The target is an EfeO-type cupredoxin-like domain-containing protein from Halorubrum.

Target sequence: MKRREYLGCVSIMSVTMLSGCSGLDAEESGTVRAPDDALHNIDVEQGQTIRVEIDNREGFATDVILEDPGGNDVFNEIVETEGSFTHTAEQSGVFRVIIFPDGTASYEIYIED

Starting minibinder: NPSKAELLYLFRAVREIRRAKRRGDTEEVRRRIRKYRQMLIEFIKTAPEDIAEAARRLLRMLQ

Computed backbone of the complex, before any changes:
Amino acid sequence: MKRREYLGCVSIMSVTMLSGCSGLDAEESGTVRAPDDALHNIDVEQGQTIRVEIDNREGFATDVILEDPGGNDVFNEIVETEGSFTHTAEQSGVFRVIIFPDGTASYEIYIED
Amino acid sequence: NPSKAELLYLFRAVREIRRAKRRGDTEEVRRRIRKYRQMLIEFIKTAPEDIAEAARRLLRMLQ
């Protein structure tokens, strides 16, 4: 079980890392530009909620996929402007977030209890 | 909007090519690139300009 240890990190604030957040670090965050995509493996415990926030900054759209440990797509969304998507894990394991823009996307991935 | 729907379909198709590349599925990648490059080329000829520009970005990803 990998608990969210970021509560211990809350006392160390980085404005550039925490801007626009609720005061806690994202599990992962960044900006991705075509032709690249972003792929993040995250360790999640059963019952935790994964939240993915997307801002489609340039281009037509950004595709965001969450795969469960079995390789199933638990959501697959097209984002033309911005979006927030959640999934509560039904099993513990490694989930995979895939973010694919035709232009530029910024994203934040949170794991919440 | 049928042009937008077709663009979304093609967008997802390009995404699936990227997933196949990660798996190392070289023959599947080559087959899909051949198919979807042709579909993008034909789609661009008749799509509205904003949609065609997005389709051109997708086509460049398949070089």

Every structure here is computed, and every effect on binding is judged from those models rather than measured.

## Trial 1: Positions 19 and 57

What happens when p.Arg19Asn+p.Arg57Asn replaces arginines in the binder's first and third helices? The change is predicted to be severely damaging, and the complex can no longer be modelled reliably. In the starting design, Arg19 lies against target Ile65 and forms salt bridges with target Glu67 and Asp73, while Arg57 pairs with target Asp102. Short, neutral asparagine probably replaces neither, though we cannot say which loss matters more. The starting design remains the current lead.

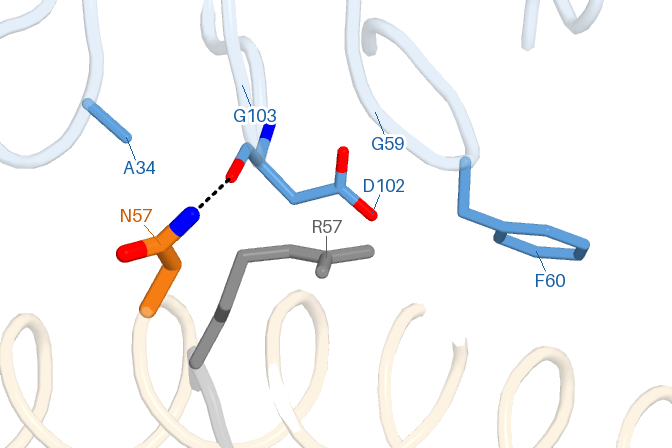
The site of p.Arg57Asn near target Phe60 and Asp102, with the old side chain gray, the new one orange and target residues blue. Here and below, any dashes link polar atoms that lie close in one sampled model; the discussion ignores those that don't recur across predictions.

## Trial 2: Positions 15 and 57

How does the binder fare with p.Arg15Trp+p.Arg57His? It is a far poorer predicted binder than the current lead. Arg15, in helix 1, lies across the target's strands at Asp63, Ile65 and Phe100, making a salt bridge to Asp63 and a hydrogen bond to Asn76. Tryptophan touches target Ile65 and Ile98 but makes neither polar link. His57 trades the salt bridge with target Asp102 for a hydrogen bond to its backbone. Losing both charge pairs plausibly outweighs the new contacts.

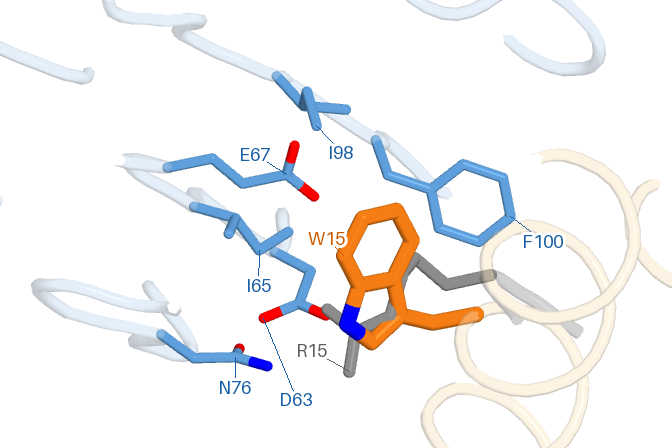
The substitution p.Arg15Trp beside target Asp63, Ile65, Asn76, Ile98 and Phe100.

## Trial 3: Positions 11 and 22

What should we expect from p.Phe11Tyr+p.Arg22Glu, both in helix 1? The pair is computed to be highly unfavorable, with no dependable docking. Phe11 rests on a broad target patch that includes Ala61, Asp63, Ile78 and Phe100, where an added hydroxyl may not fit. Arg22 pairs with target Asp37 and touches Leu39, so glutamate could turn attraction into repulsion. Either might be responsible.

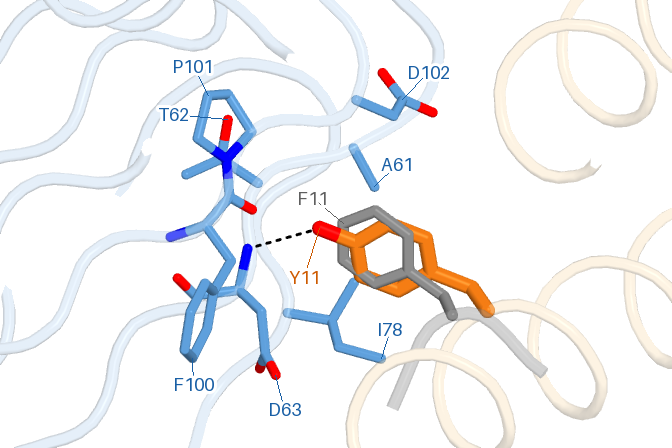
The substitution p.Phe11Tyr among target Ala61, Asp63, Ile78 and Phe100.

## Trial 4: Positions 14 and 57

Where does p.Val14Leu+p.Arg57His take the design? It is expected to reduce affinity sharply. Val14, in helix 1, touches target Phe100, yet the larger leucine holds no consistent contact. His57 meets target Asp102 without a salt bridge. Binder Arg18 also loses its links to target Pro35 and Asp37, which suggests that the disturbance spreads along the helix.

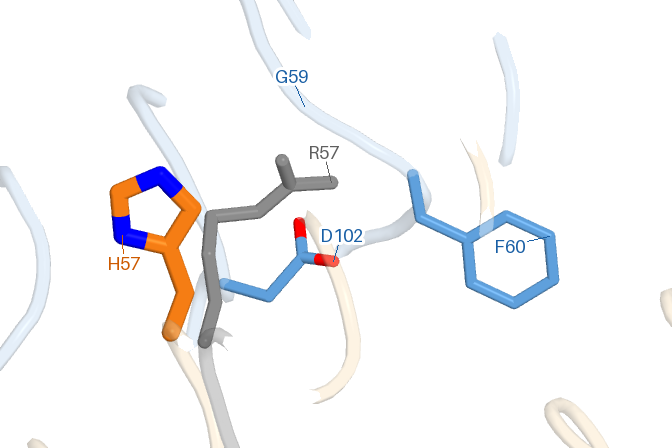
The substitution p.Arg57His near target Gly59, Phe60 and Asp102.

## Trial 5: Position 46

What does p.Thr46Val do in helix 2? It is predicted to be tolerated, leaving the design about level with the current lead. Swapping a hydroxyl for a methyl group preserves the side chain's shape, and neither residue engages the target consistently. The substitution is not carried forward.

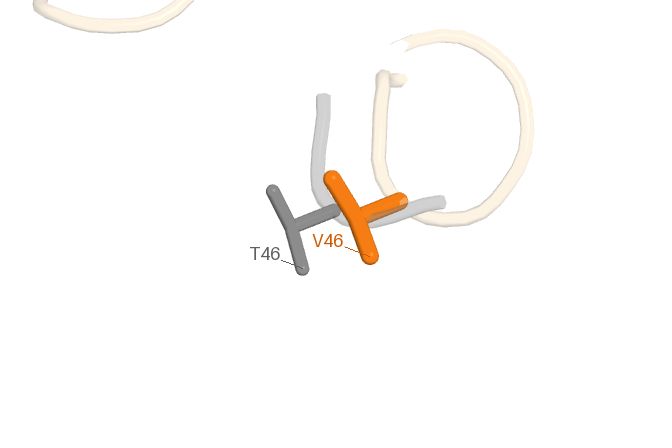
The substitution p.Thr46Val, with no target residue near enough to draw.

## Trial 6: Positions 12 and 57

What follows from p.Arg12Gln+p.Arg57Lys? This variant is a poorer predicted binder. In helix 1, Gln12 keeps the contact that arginine made with target Ile78. Lys57 retains a positive charge but only grazes target Asp102, and binder Ala54 leaves target Phe60. The visible losses lie in helix 3, hinting that charge without arginine's reach and broad tip is insufficient, although Gln12 may contribute.

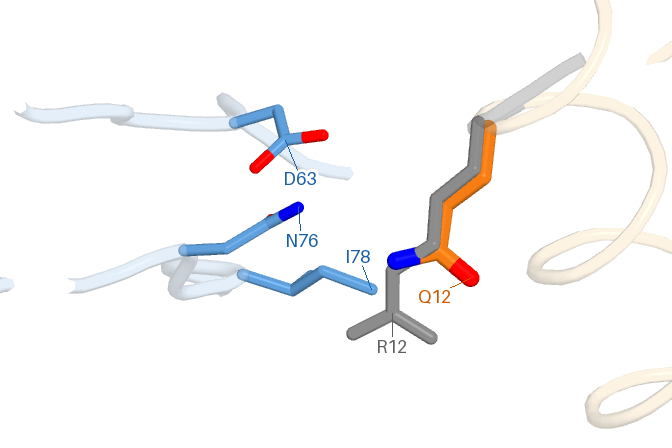
The substitution p.Arg12Gln near target Asp63, Asn76 and Ile78.

## Trial 7: Positions 18 and 57

And if the edit is p.Arg18Asn+p.Arg57Lys? That is computed to be unfavorable. From helix 1, Arg18 hydrogen-bonds to the backbone of target Pro35, pairs with Asp37 and leans on Phe100. Asparagine, probably too short for this loop, keeps only a faint touch on Phe100. Lys57 again loses the salt bridge, while binder Leu8 and Ala54 slip off target Ile78 and Phe60, respectively.

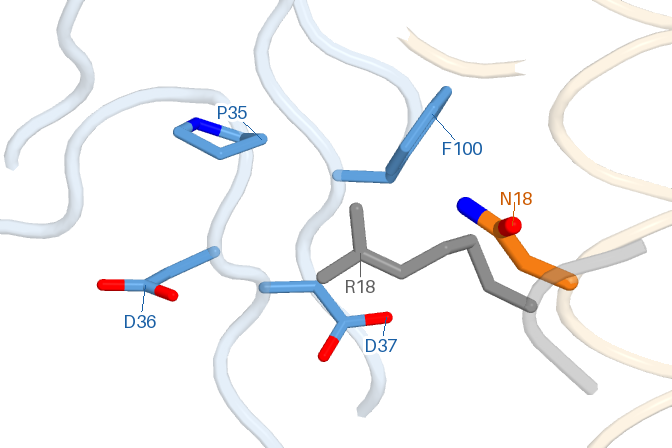
The substitution p.Arg18Asn beside target Pro35, Asp36, Asp37 and Phe100.

## Trial 8: Positions 18 and 57 again

How do the same sites respond to p.Arg18Met+p.Arg57Gln? The combination is predicted to be very harmful. Met18 still lies against target Phe100, as arginine's hydrocarbon stem does, but its side chain cannot donate a hydrogen bond or form a salt bridge. Gln57 likewise touches target Asp102 without a charge to pair with it. Keeping contact seems insufficient when the polar links go.

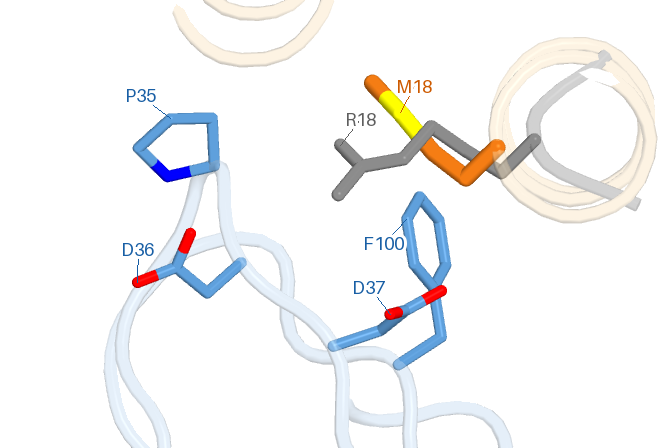
The substitution p.Arg18Met beside target Pro35, Asp37 and Phe100.

## Trial 9: Position 58

What would you predict for p.Leu58Arg in helix 3? It is expected to reduce affinity greatly, and no credible bound arrangement emerges. Leu58 only brushes target Asp102, so its target contacts do not explain the result. Perhaps leucine supports the binder's own helical packing, which a charged side chain would upset even with an acidic partner nearby.

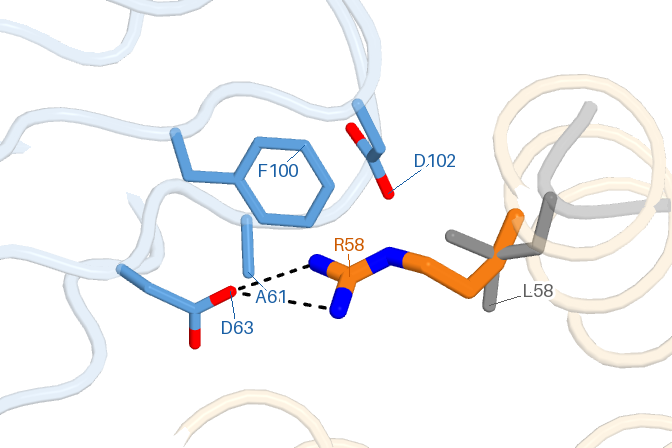
The site of p.Leu58Arg near target Asp63, Phe100 and Asp102.

## Trial 10: Position 22

What does p.Arg22Glu do by itself? Alone, it is predicted to be damaging. Glu22 finds a salt bridge with target Arg96, but it gives up arginine's pairing with target Asp37 and puts a negative charge beside that aspartate. The new bridge apparently does not compensate. The setback is smaller than in trial 3, suggesting that Tyr11 added to the damage there.

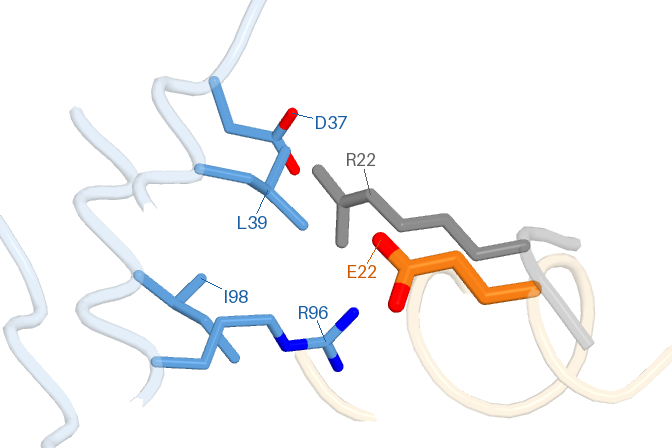
The substitution p.Arg22Glu near target Asp37, Leu39 and Arg96.

## Trial 11: Positions 11 and 58

How does p.Phe11Leu+p.Leu58Phe compare with the current lead? It is a better predicted binder and becomes the current lead, with both substitutions carried forward. Leu11 exchanges phenylalanine's broad footprint for a compact, hydrophobic contact with target Phe60 and Ile78. Phe58 rests more fully against target Asp102. Meanwhile, binder Arg18 loses its salt bridge to target Asp37 and gains a hydrogen bond to the backbone of Pro101. The helices may be seated more comfortably, but this trial cannot credit either substitution alone.

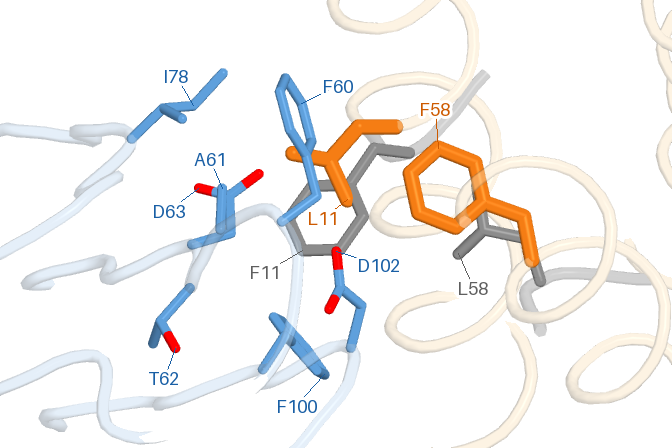
The pair p.Phe11Leu+p.Leu58Phe with target Phe60, Ile78, Phe100 and Asp102.

## Trial 12: Positions 15 and 50

What comes of p.Arg15Ala+p.Asp50Lys? The result is computed to be strongly unfavorable. Ala15 keeps a contact with target Phe100 but loses Ile65 and the salt bridge to Asp63. Binder Leu11 also leaves target Phe60 and Ile78, and new polar links from binder Arg12 and Arg18 do not rescue the design. Position 50, in helix 3, stays clear of the target with either residue, so losing Arg15 is the likelier cause.

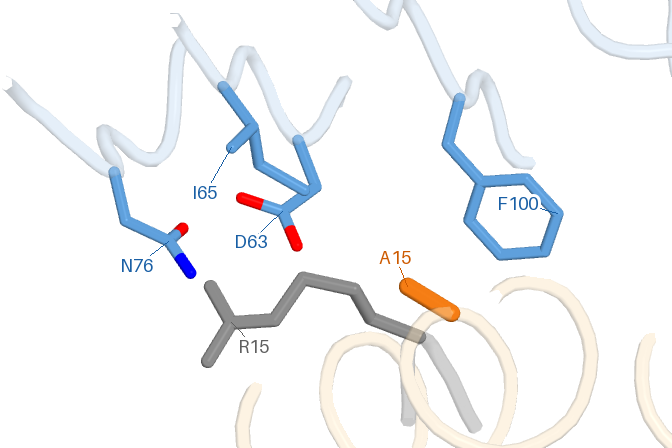
The substitution p.Arg15Ala facing target Asp63, Ile65, Asn76 and Phe100.

## Trial 13: Position 61

What is the effect of p.Met61Thr in helix 3? It is predicted to be very harmful. Met61 spans target Pro35 and Asp102, whereas the short, branched threonine reaches only Pro35. Binder Arg18 returns to target Asp37 from the Pro101 backbone, and binder Leu11 loses target Phe60. Methionine's length may therefore help to position the wider interface.

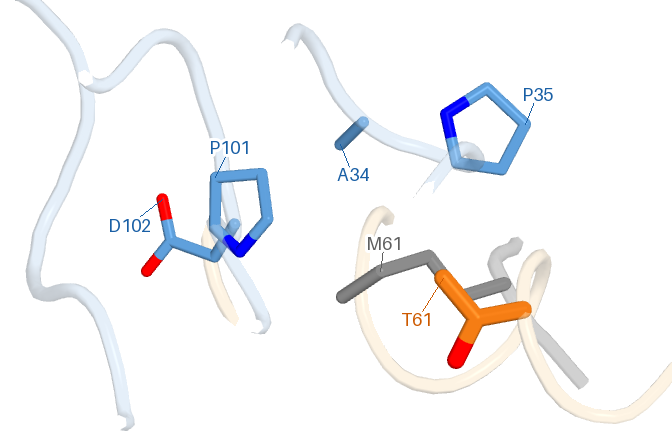
The substitution p.Met61Thr near target Pro35, Pro101 and Asp102.

## Trial 14: Positions 18 and 58

Where does p.Arg18Lys+p.Phe58His leave us? With a much poorer predicted binder, whose placement on the target is uncertain. In the current lead, Arg18 hydrogen-bonds to the backbones of target Pro35, Asp36 and Pro101, a spread that lysine's single amino group is unlikely to cover. His58 also puts a more polar ring where phenylalanine meets target Asp102. The two effects cannot be separated.

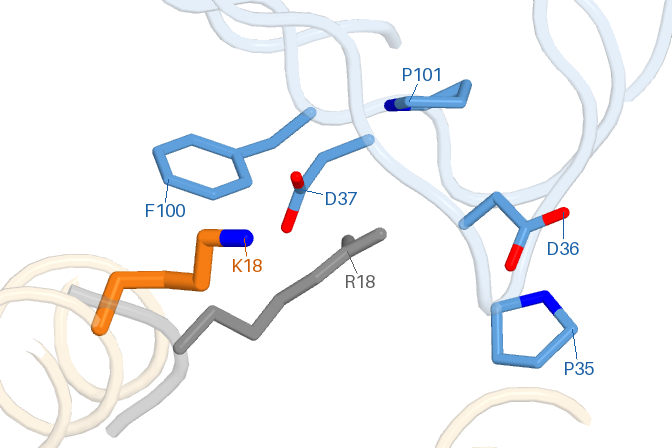
The substitution p.Arg18Lys, laid onto the earlier design's pose, near target Pro35, Asp36 and Pro101.

## Trial 15: Position 19

What happens with p.Arg19Thr alone? It is expected to reduce affinity drastically, and the model finds no trustworthy complex. Arg19 lays its stem against target Ile65 and Phe100 while its charged tip pairs with Glu67 and Asp73. Threonine has neither the length nor the charge, and it is less suited to a helix. This time the loss can be assigned to position 19.

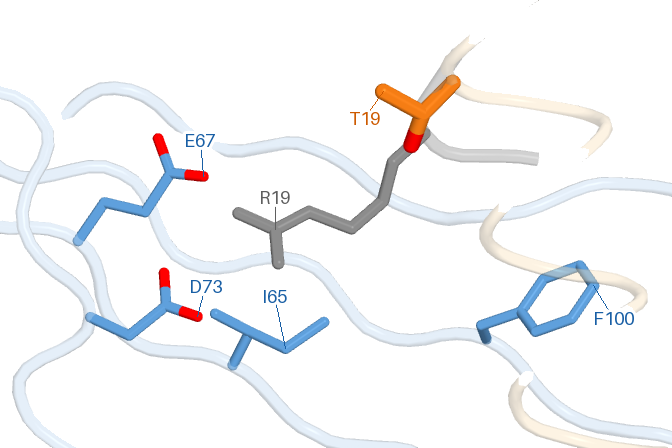
The site of p.Arg19Thr near target Ile65, Glu67, Asp73 and Phe100.

## Trial 16: Positions 8 and 54

How does the design respond to p.Leu8Phe+p.Ala54Pro, in helices 1 and 3? The pair is predicted to be advantageous, and both substitutions enter the current lead. Phe8 keeps leucine's contacts with target Phe60 and Ile78 and extends to Glu80. Pro54 sits against target Phe60, as alanine did. Proline often disrupts helices, yet here the two rings may cover this hydrophobic patch more fully. Their individual shares are unknown.

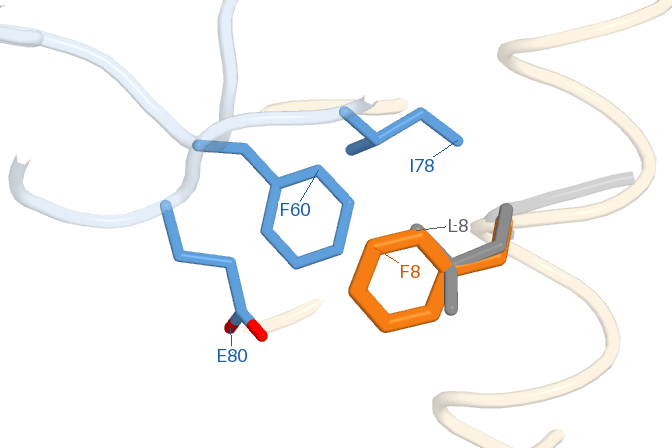
The substitution p.Leu8Phe beside target Phe60, Ile78 and Glu80.

## Trial 17: Position 58 again

What if p.Phe58Leu restores the original residue? The reversal is expected to enhance affinity, and it is carried forward as the current lead. Leu58 has only a glancing contact with target Asp102, and binder Arg22 loses its touch on target Phe100, so contacts do not explain the gain. Leucine may simply fit the binder better. The result suggests that Leu11 drove the gain in trial 11, although positions 8 and 54 have since changed.

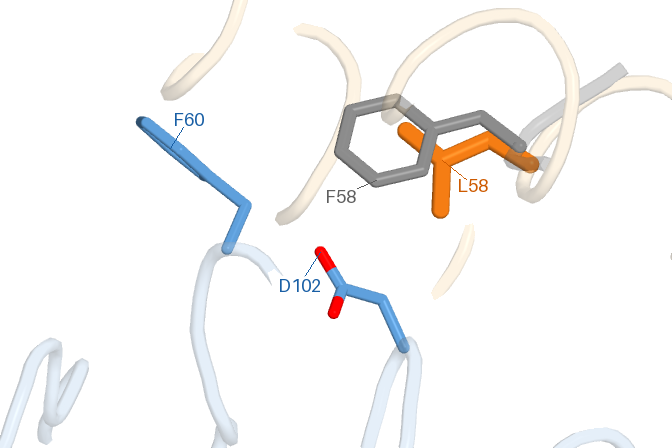
The substitution p.Phe58Leu near target Phe60 and Asp102.

## Trial 18: Positions 15 and 18

What do we get from p.Arg15Glu+p.Arg18Gln? The pair is predicted to be severely damaging, with no reliable binding geometry. Glu15 would bring a negative charge toward target Asp63, arginine's salt-bridge partner. The shorter Gln18 probably cannot reproduce the hydrogen bonds to the backbones of target Pro35, Asp36 and Pro101. Both arginines also lie against target Phe100, so that contact is at risk too.

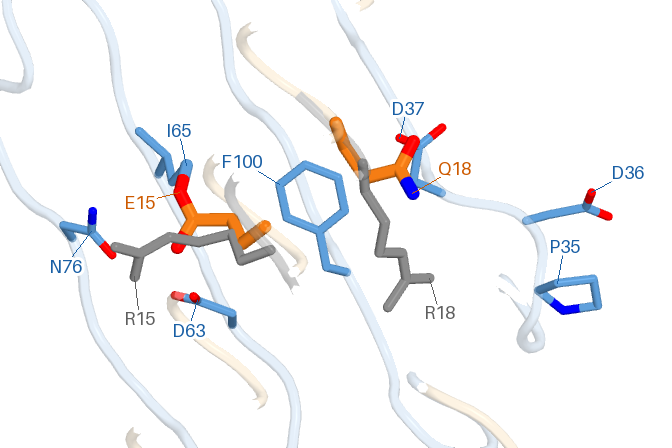
The pair p.Arg15Glu+p.Arg18Gln with target Pro35, Asp36, Asp63 and Phe100.

## Trial 19: Positions 18 and 22

How does p.Arg18Tyr+p.Arg22Leu turn out? It is computed to be highly unfavorable and is not kept. Tyr18 touches and hydrogen-bonds to target Asp37 but gives up arginine's backbone links. Leu22 keeps target Leu39 and loses the salt bridge to Asp37. Binder Leu11 also shifts from target Phe60 toward Ala61, Asp63 and Phe100. Neutral side chains seem a poor match for this acidic loop.

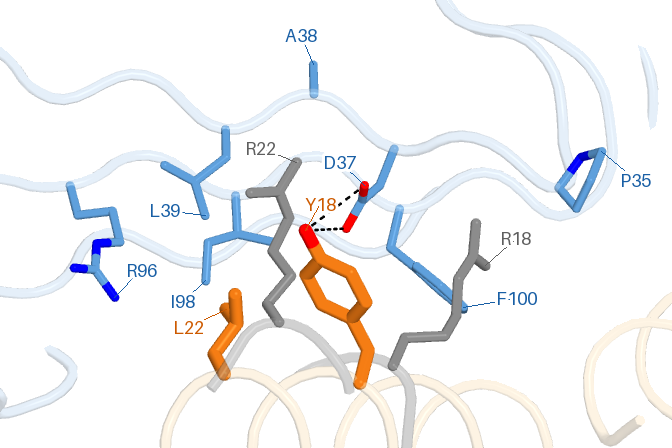
The pair p.Arg18Tyr+p.Arg22Leu beside target Pro35, Asp37, Leu39 and Phe100.

## What this target wants

The best design is that of trial 17, which differs from the start by p.Leu8Phe+p.Phe11Leu+p.Ala54Pro. It is a far better predicted binder than the starting design, and its interface is modelled with confidence.

Final sequence: NPSKAELFYLLRAVREIRRAKRRGDTEEVRRRIRKYRQMLIEFIKTAPEDIAEPARRLLRMLQ

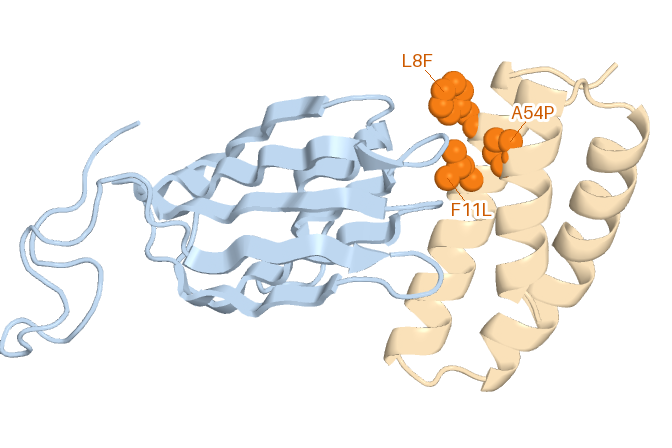
The final complex, with the target pale blue, the binder pale orange and the side chains that differ from the start as orange spheres.

The predictions favor hydrophobic side chains around target Phe60. Binder Leu7, Phe8, Leu11 and Pro54 gather there, with Phe8 and Arg12 touching target Ile78 and Lys4 pairing with target Glu80. Fit appears to matter more than bulk, since the favored design has leucine at both 11 and 58. It also needs the reach of Met61 toward target Asp102, judging by the predicted cost of threonine there.

Elsewhere the predictions favor arginine, whose stem can lie on hydrophobic residues while its tip reaches carboxylates or backbone carbonyls. Binder Arg15 pairs with target Asp63, Arg19 with Glu67 and Asp73, Arg22 with Asp37, and Arg57 with Asp102, while Arg18 bonds to the backbones of target Pro35, Asp36 and Pro101. The evidence is cleanest at 19 and 22, because the others were changed only in pairs.

The models argue against shortening, neutralizing or reversing the charge of these arginines, and even variants with lysine at 18 or 57 fare worse. They also disfavor arginine at 58, so an acidic target does not reward positive charge everywhere.